# Designing a minibinder for an acidic face of a phage integrase SAM-like domain

The surface this binder covers is mostly helical and rich in glutamates, with a leucine and a methionine forming a small nonpolar patch among the charges. It belongs to a phage integrase SAM-like domain-containing protein from Clostridium. The structures and binding effects described here all come from computation, and none has been measured.

Target sequence: MCLKDVLEEFILELEMQNYSPRTIKAYRNNNLLMFTFIENEFGVTELEGIQTVYIKDYIKFLQKNKRKVSYINGIIKSFRAFFKYAVNEEYIENNPVL

Starting minibinder, 89 residues: DKKRLIEIVIRKLKRLRRKRERRRRRKGRREGEEEIVEKERKLFRIFFRRFPEGEGDEEIRERFRRALRSEDFDADEIIELLKELKARA

Here is the predicted structure of the unmutated complex.
Amino acid sequence: MCLKDVLEEFILELEMQNYSPRTIKAYRNNNLLMFTFIENEFGVTELEGIQTVYIKDYIKFLQKNKRKVSYINGIIKSFRAFFKYAVNEEYIENNPVL
Amino acid sequence: DKKRLIEIVIRKLKRLRRKRERRRRRKGRREGEEEIVEKERKLFRIFFRRFPEGEGDEEIRERFRRALRSEDFDADEIIELLKELKARA
């Protein structure tokens, strides 16, 4: 399943749950930036191909570029929420963010 | 693009339909089906609000409005309307 397509499903789900437009924009942007990094570094664009090490490498990239800890913690929340949706929809068995 | 959004909405509606059917089979009752029907209606309402007002789509948009107002909201009817809209895009 294409990551960007599953992300749009997740965004629709957040709208259905009455999340604010500001929160939805943040979740969309945070996950898109990670997906772009993973595609560029590992060539992976499919949900089933995402590994925990890819997410850890993106976090290391942000730390190397001196992003604040609070910013990084907020984007991890965005990733966890997206992959929780994917697990709940049974697209994947395990959340790679832990 | 319009086709991609329509495809995503159709997929979510079909998943909600399968979830509704599983609850009916396993419990033998309509418990929880009303919650799923409301999710189907809300998903379609969100799509309809985001769907741009374009030339040539007014007939389909009026059919969507009637479906949203219907007491007997039918996700299968909505899926067929969405397929028809996708074919025009």

Binder helix 1 presents Arg4, Arg11, Lys12 and Arg15 to the target's acidic side chains, while helix 2 covers target Leu12, Glu15 and Met16. Each trial alters the reference, meaning the best design so far, and is judged against it.

## The paired helices

Trial 1. What does R4P+I8V+K19Y+K42A do to the starting design?

Prediction: It is very harmful, and the binder can no longer be placed reliably. In the reference, binder Arg4 pairs with target Asp5, and binder Ile8 lies against target Glu8 and Glu9. Proline removes a charge and valine shortens a contact, though no single change can be blamed.

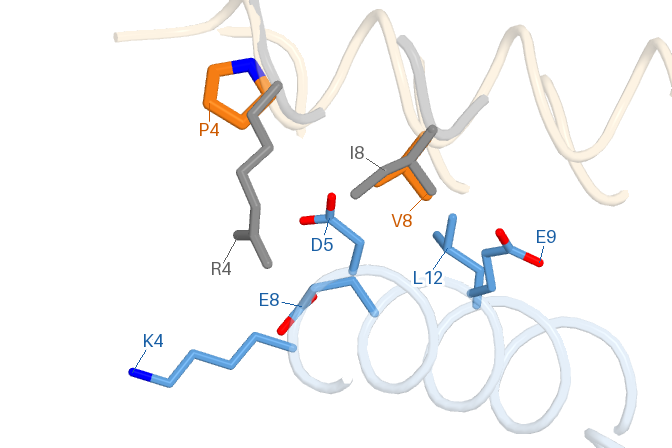
I8V and R4P are laid onto the reference pose near target Asp5, Glu8 and Glu9, with old side chains gray, new ones orange and target residues blue. Each close-up shows one of several predicted models, with close polar atoms joined by dashes; the discussion ignores those that don't recur across predictions.

Trial 2. How does I8V+R15Q+K39E+K42H fare?

Prediction: It badly underperforms in silico, with no dependable bound arrangement. Glutamine cannot keep the salt bridge from binder Arg15 to target Glu89, and K39E brings a negative charge toward an acidic surface. Both may contribute.

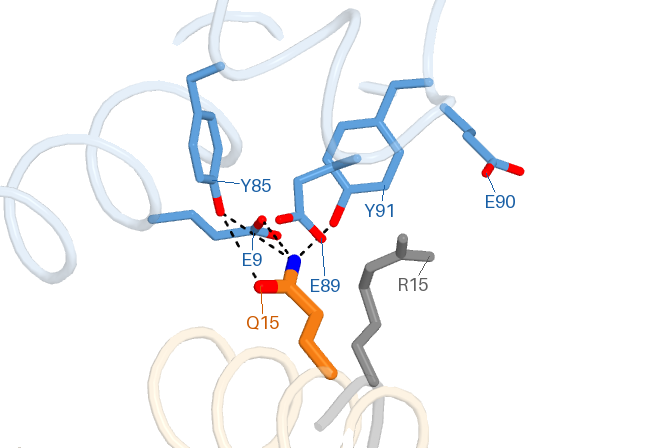
R15Q is shown beside target Glu9, Tyr85, Glu89 and Tyr91.

Trial 3. What follows from K39R+K42A+I46V, all on helix 2?

Prediction: The set is expected to boost binding and becomes the reference. Binder residue 39 trades packing against target Met16 for a salt bridge with target Glu13. Binder Ala42 gives up the lysine's hydrogen bonds but still touches target Met16, and binder Val46 keeps the isoleucine's partners. Elsewhere, binder Arg22 and Arg50 gain salt bridges to target Glu90 and Glu8, respectively. Better charge pairing may explain the joint gain.

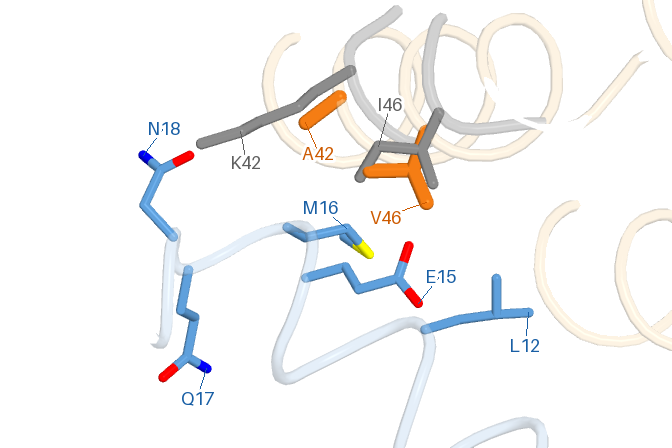
I46V and K42A appear with target Leu12, Glu15, Met16 and Asn18.

## Helix 2 and the loop beyond it

Trial 4. Does F51L matter?

Prediction: It is harmless but brings no clear gain, so the reference stays. Neither side chain at this binder loop position touches the target consistently. The link from binder Arg22 to target Glu90 disappears, which suggests that it is dispensable.

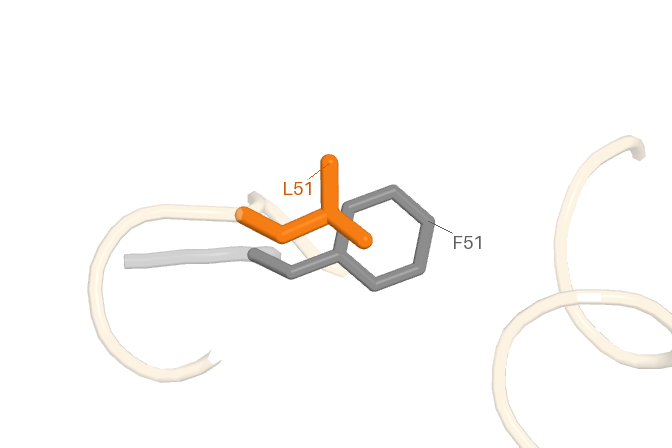
F51L is shown with no target residue near enough to draw.

Trial 5. What is the effect of V46A?

Prediction: It destabilizes the modelled complex and is set aside. Binder Val46 rests against target Glu15 and Met16, whereas alanine only grazes them, so the position seems to need more bulk than a methyl group. Binder Arg22 again loses its salt bridge.

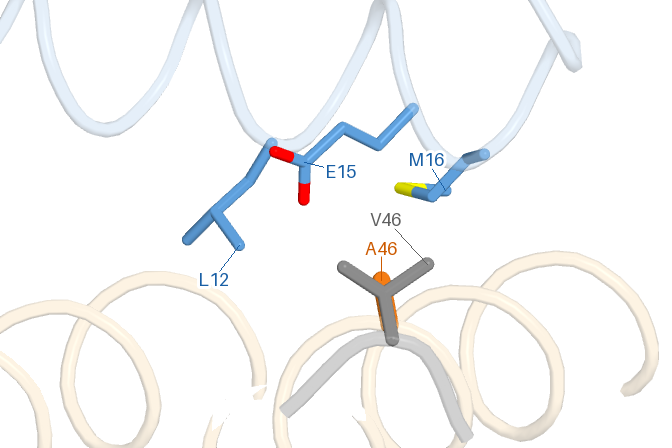
V46A faces target Leu12, Glu15 and Met16.

## Around target Leu12, Glu13 and Met16

Trial 6. How does the complex respond to R4T+R11Y+K12W+R39N?

Prediction: The combination is very harmful and leaves the binder's placement uncertain. In the reference, binder Arg4 pairs with target Asp5, binder Arg11 with target Glu9, and binder Lys12 and Arg39 with target Glu13. Every replacement is neutral, so lost electrostatic attraction is a likely cause.

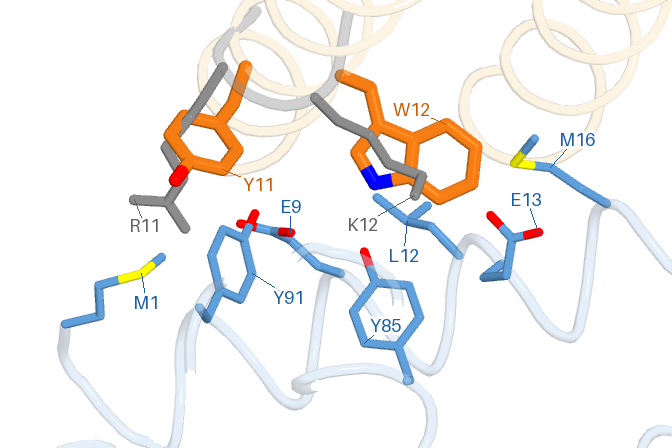
R11Y and K12W are overlaid on the reference pose near target Glu9, Glu13, Met16 and Tyr85.

Trial 7. What happens with L43F?

Prediction: It underperforms in silico, and leucine stays. Binder Leu43 touches target Leu12 and Met16, but phenylalanine keeps only the former. On helix 1, Lys12 switches from target Glu13 to Glu89, and binder Arg15 loses its salt bridge to that same Glu89. The larger ring may be shifting how the helices sit.

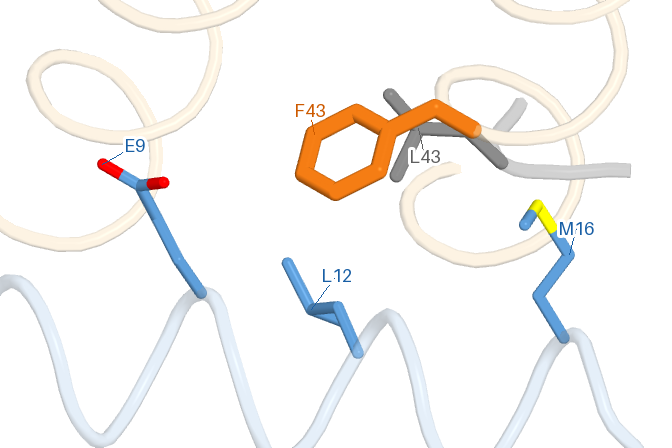
L43F is drawn with target Glu9, Leu12 and Met16.

Trial 8. And what about a phenylalanine on helix 1, K12F?

Prediction: It is expected to stabilize the complex and joins the reference. Binder Lys12 pairs with target Glu13, hydrogen-bonds to target Tyr85 and touches target Met16. The ring drops the polar links and lies against target Glu9 and Met16, while binder Arg11 picks up target Met1 and Asp5. Beside the nonpolar patch, covering surface appears to be worth more than a charge.

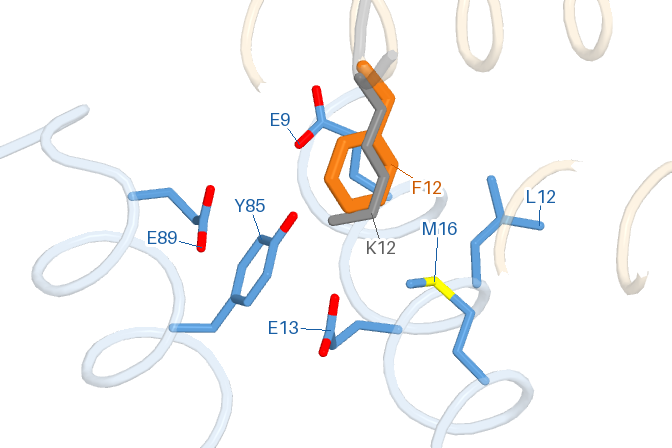
K12F sits among target Glu9, Leu12, Glu13, Met16 and Tyr85.

## Helix 1, from target Asp5 to Glu90

Trial 9. Where does R4T+L5Q+R11K lead?

Prediction: It sharply diminishes computed binding and is not kept. Binder Arg4 and Arg11 both pair with target Asp5 in the reference, and binder Leu5 brushes target Glu8 and Leu12. None of the replacements holds a lasting contact, and binder Arg15 loses its polar links to target Tyr85, Glu89 and Tyr91. The start of helix 1 may steady the rest.

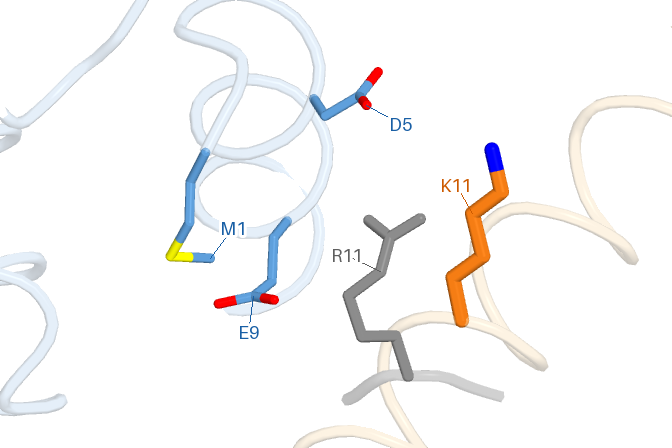
R11K is shown near target Met1, Asp5 and Glu9.

Trial 10. What comes of L5I+K19R+R22Y+L43V?

Prediction: The set is very harmful, and no trustworthy complex emerges. In the reference, binder Lys19 and Arg22 pair with target Glu89 and Glu90. Since the latter link looks dispensable in trial 4, a shorter side chain at binder position 43, over target Leu12 and Met16, is a plausible but unproven cause.

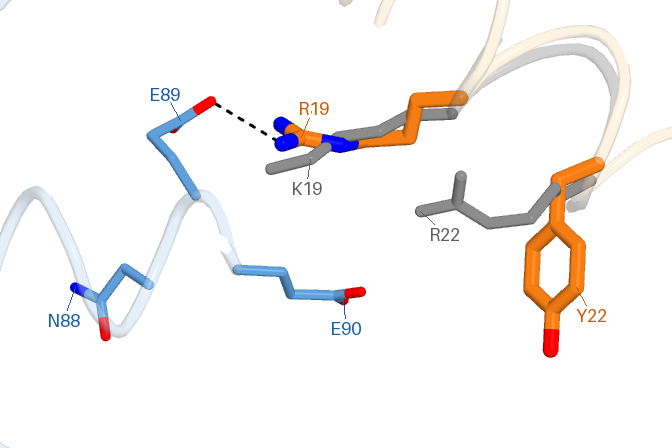
K19R and R22Y appear beside target Asn88, Glu89 and Glu90.

Trial 11. How does I8V+R15F+K19E+V46I compare with the reference?

Prediction: It underperforms by a wide margin in silico, without a credible binding position. Phenylalanine cannot reproduce the polar bonds from binder Arg15 to target Glu9, Tyr85, Glu89 and Tyr91. K19E also puts an acid where the lysine pairs with target Glu89, probably turning attraction into repulsion.

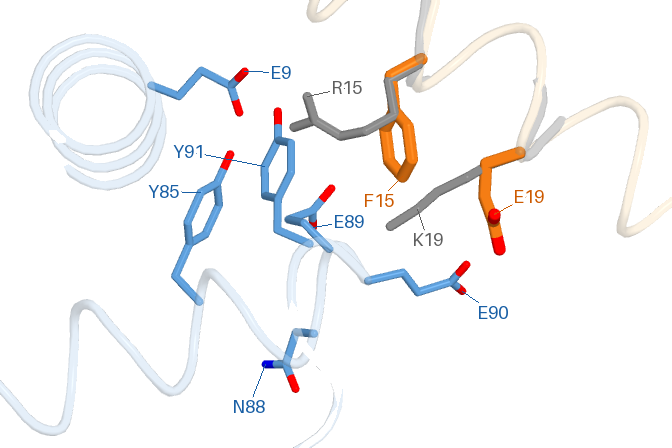
R15F and K19E are placed on the reference pose near target Glu9, Tyr85, Glu89 and Tyr91.

Trial 12. What does R15K+R29G+D57P+A75V do?

Prediction: It is helpful, and all four changes enter the reference. Binder Lys15 keeps the arginine's polar partners while its packing moves from target Tyr91 to Glu89. Binder Leu5 settles against target Glu8 and binder Phe12 against target Leu12, although binder Arg11, Arg22 and Arg39 shed some contacts. The binder's Gly29 and Pro57, in loops, and Val75, in helix 4, make no regular target contact but might influence the fold. The credit cannot be divided.

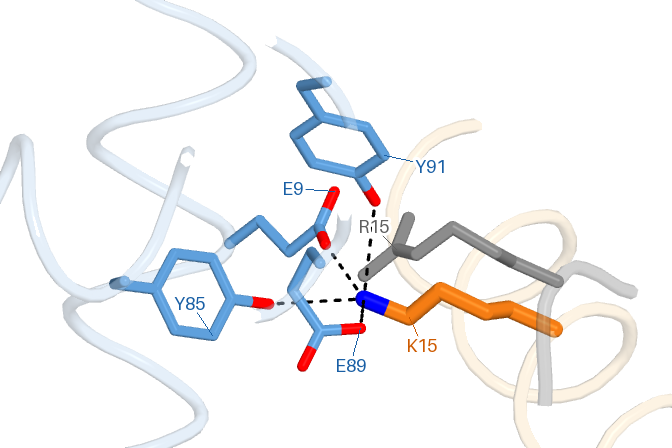
R15K is shown with target Glu9, Tyr85, Glu89 and Tyr91.

## The center of the interface and its charged rim

Trial 13. What results from F12R+K15R+R49N+D74N?

Prediction: It strongly destabilizes the modelled complex and is dropped. Binder Arg12 forms salt bridges with target Glu13 and Glu89 but gives up the ring's cover of target Leu12 and Met16. Binder positions 49 and 74 have no stable target partner before or after. Read alongside trial 8, this suggests that extra charge pairs do not make up for lost nonpolar packing here.

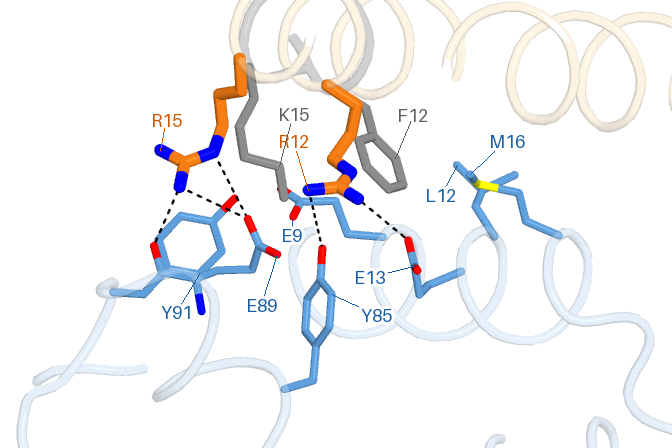
F12R and K15R are drawn with target Leu12, Glu13, Met16, Tyr85 and Glu89.

Trial 14. How does I8M+F12L+R39I+V46P turn out?

Prediction: It is very harmful, leaving no well-defined way for the binder to sit. Proline at binder position 46 may distort helix 2 where valine meets target Glu15 and Met16. The set also removes the binder's Phe12 ring and the Arg39 charge that pairs with target Glu13, so several causes are possible.

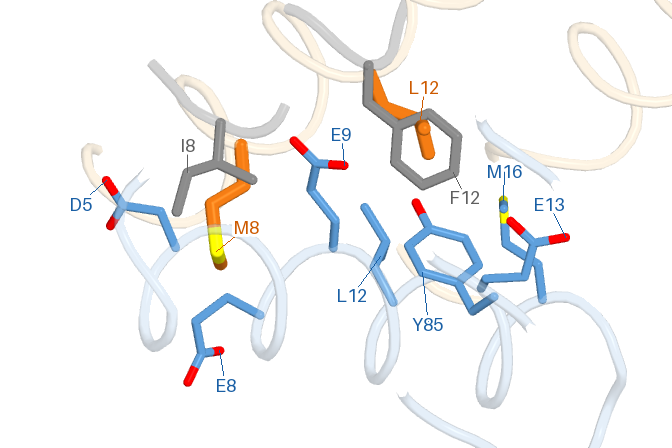
F12L and I8M lie near target Asp5, Glu8, Glu9, Leu12 and Met16.

Trial 15. What is the effect of K15R+R69E+L81I?

Prediction: It is expected to diminish binding, so the reference holds. Binder Arg15 keeps the lysine's polar partners, with packing shifted from target Glu89 to Tyr91. Binder positions 69 and 81, on helices 3 and 4, have no persistent hold on the target. The contacts do not explain the loss.

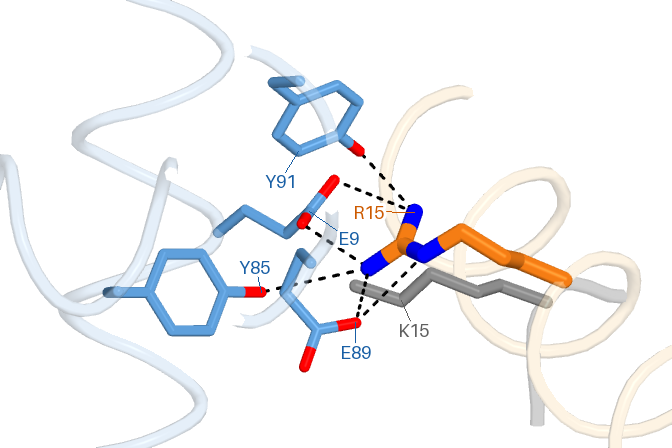
K15R appears among target Glu9, Tyr85, Glu89 and Tyr91.

Trial 16. What happens with K19I+R39K+L43I+R50E?

Prediction: It greatly underperforms in silico, and its placement is unresolved. Binder Arg50 pairs with target Glu8 and Glu15 and leans on target Leu12, despite the like charge of target Arg28 nearby. Glutamate would ease that repulsion but face the acids instead. This may add to the cost of removing binder Lys19, a partner of target Glu89, and reshaping binder Leu43.

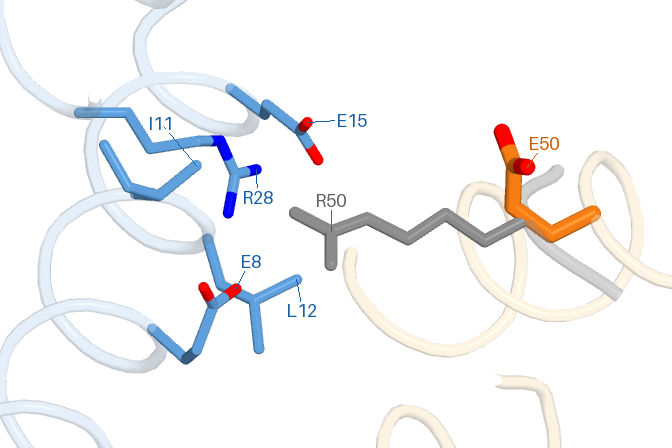
R50E is shown beside target Glu8, Leu12, Glu15 and Arg28.

## The whole interface

The best design is the one from trial 12, which far outperforms the start in silico. It carries K12F+R15K+R29G+K39R+K42A+I46V+D57P+A75V.

Its sequence: DKKRLIEIVIRFLKKLRRKRERRRRRKGGREGEEEIVERERALFRVFFRRFPEGEGPEEIRERFRRALRSEDFDVDEIIELLKELKARA

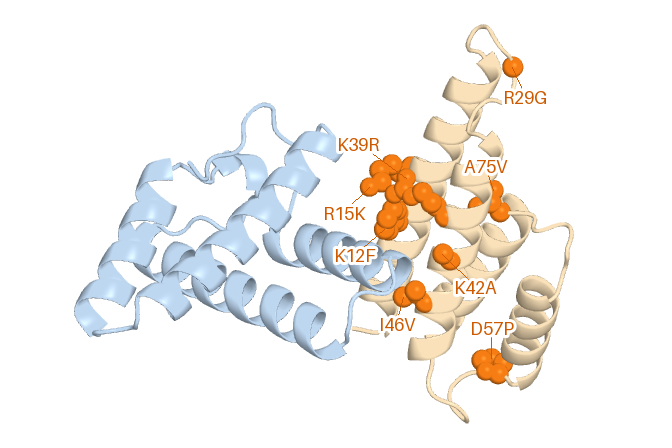
The final complex has the target in pale blue and the binder in pale orange, with side chains that differ from the start as orange spheres.

The predictions favor a nonpolar center over target Leu12 and Met16, built from binder Phe12, Ala42, Leu43 and Val46, with binder Leu5 and Ile8 packing alongside. Single changes give the firmest guidance: phenylalanine over lysine at 12, leucine over phenylalanine at 43, and valine over alanine at 46.

Around that center, they favor positive side chains. Binder Arg4 and Arg11 meet target Asp5, binder Lys15 and Lys19 meet target Glu89, binder Arg39 meets target Glu13, and binder Arg50 meets target Glu8 and Glu15. Binder Lys15 also reaches target Glu9, Tyr85 and Tyr91. On the less direct evidence of combined changes, the predictions argue against neutralizing several of these charges at once, placing acids at binder positions 19, 39 or 50, or putting proline within the contacting stretch of helix 2.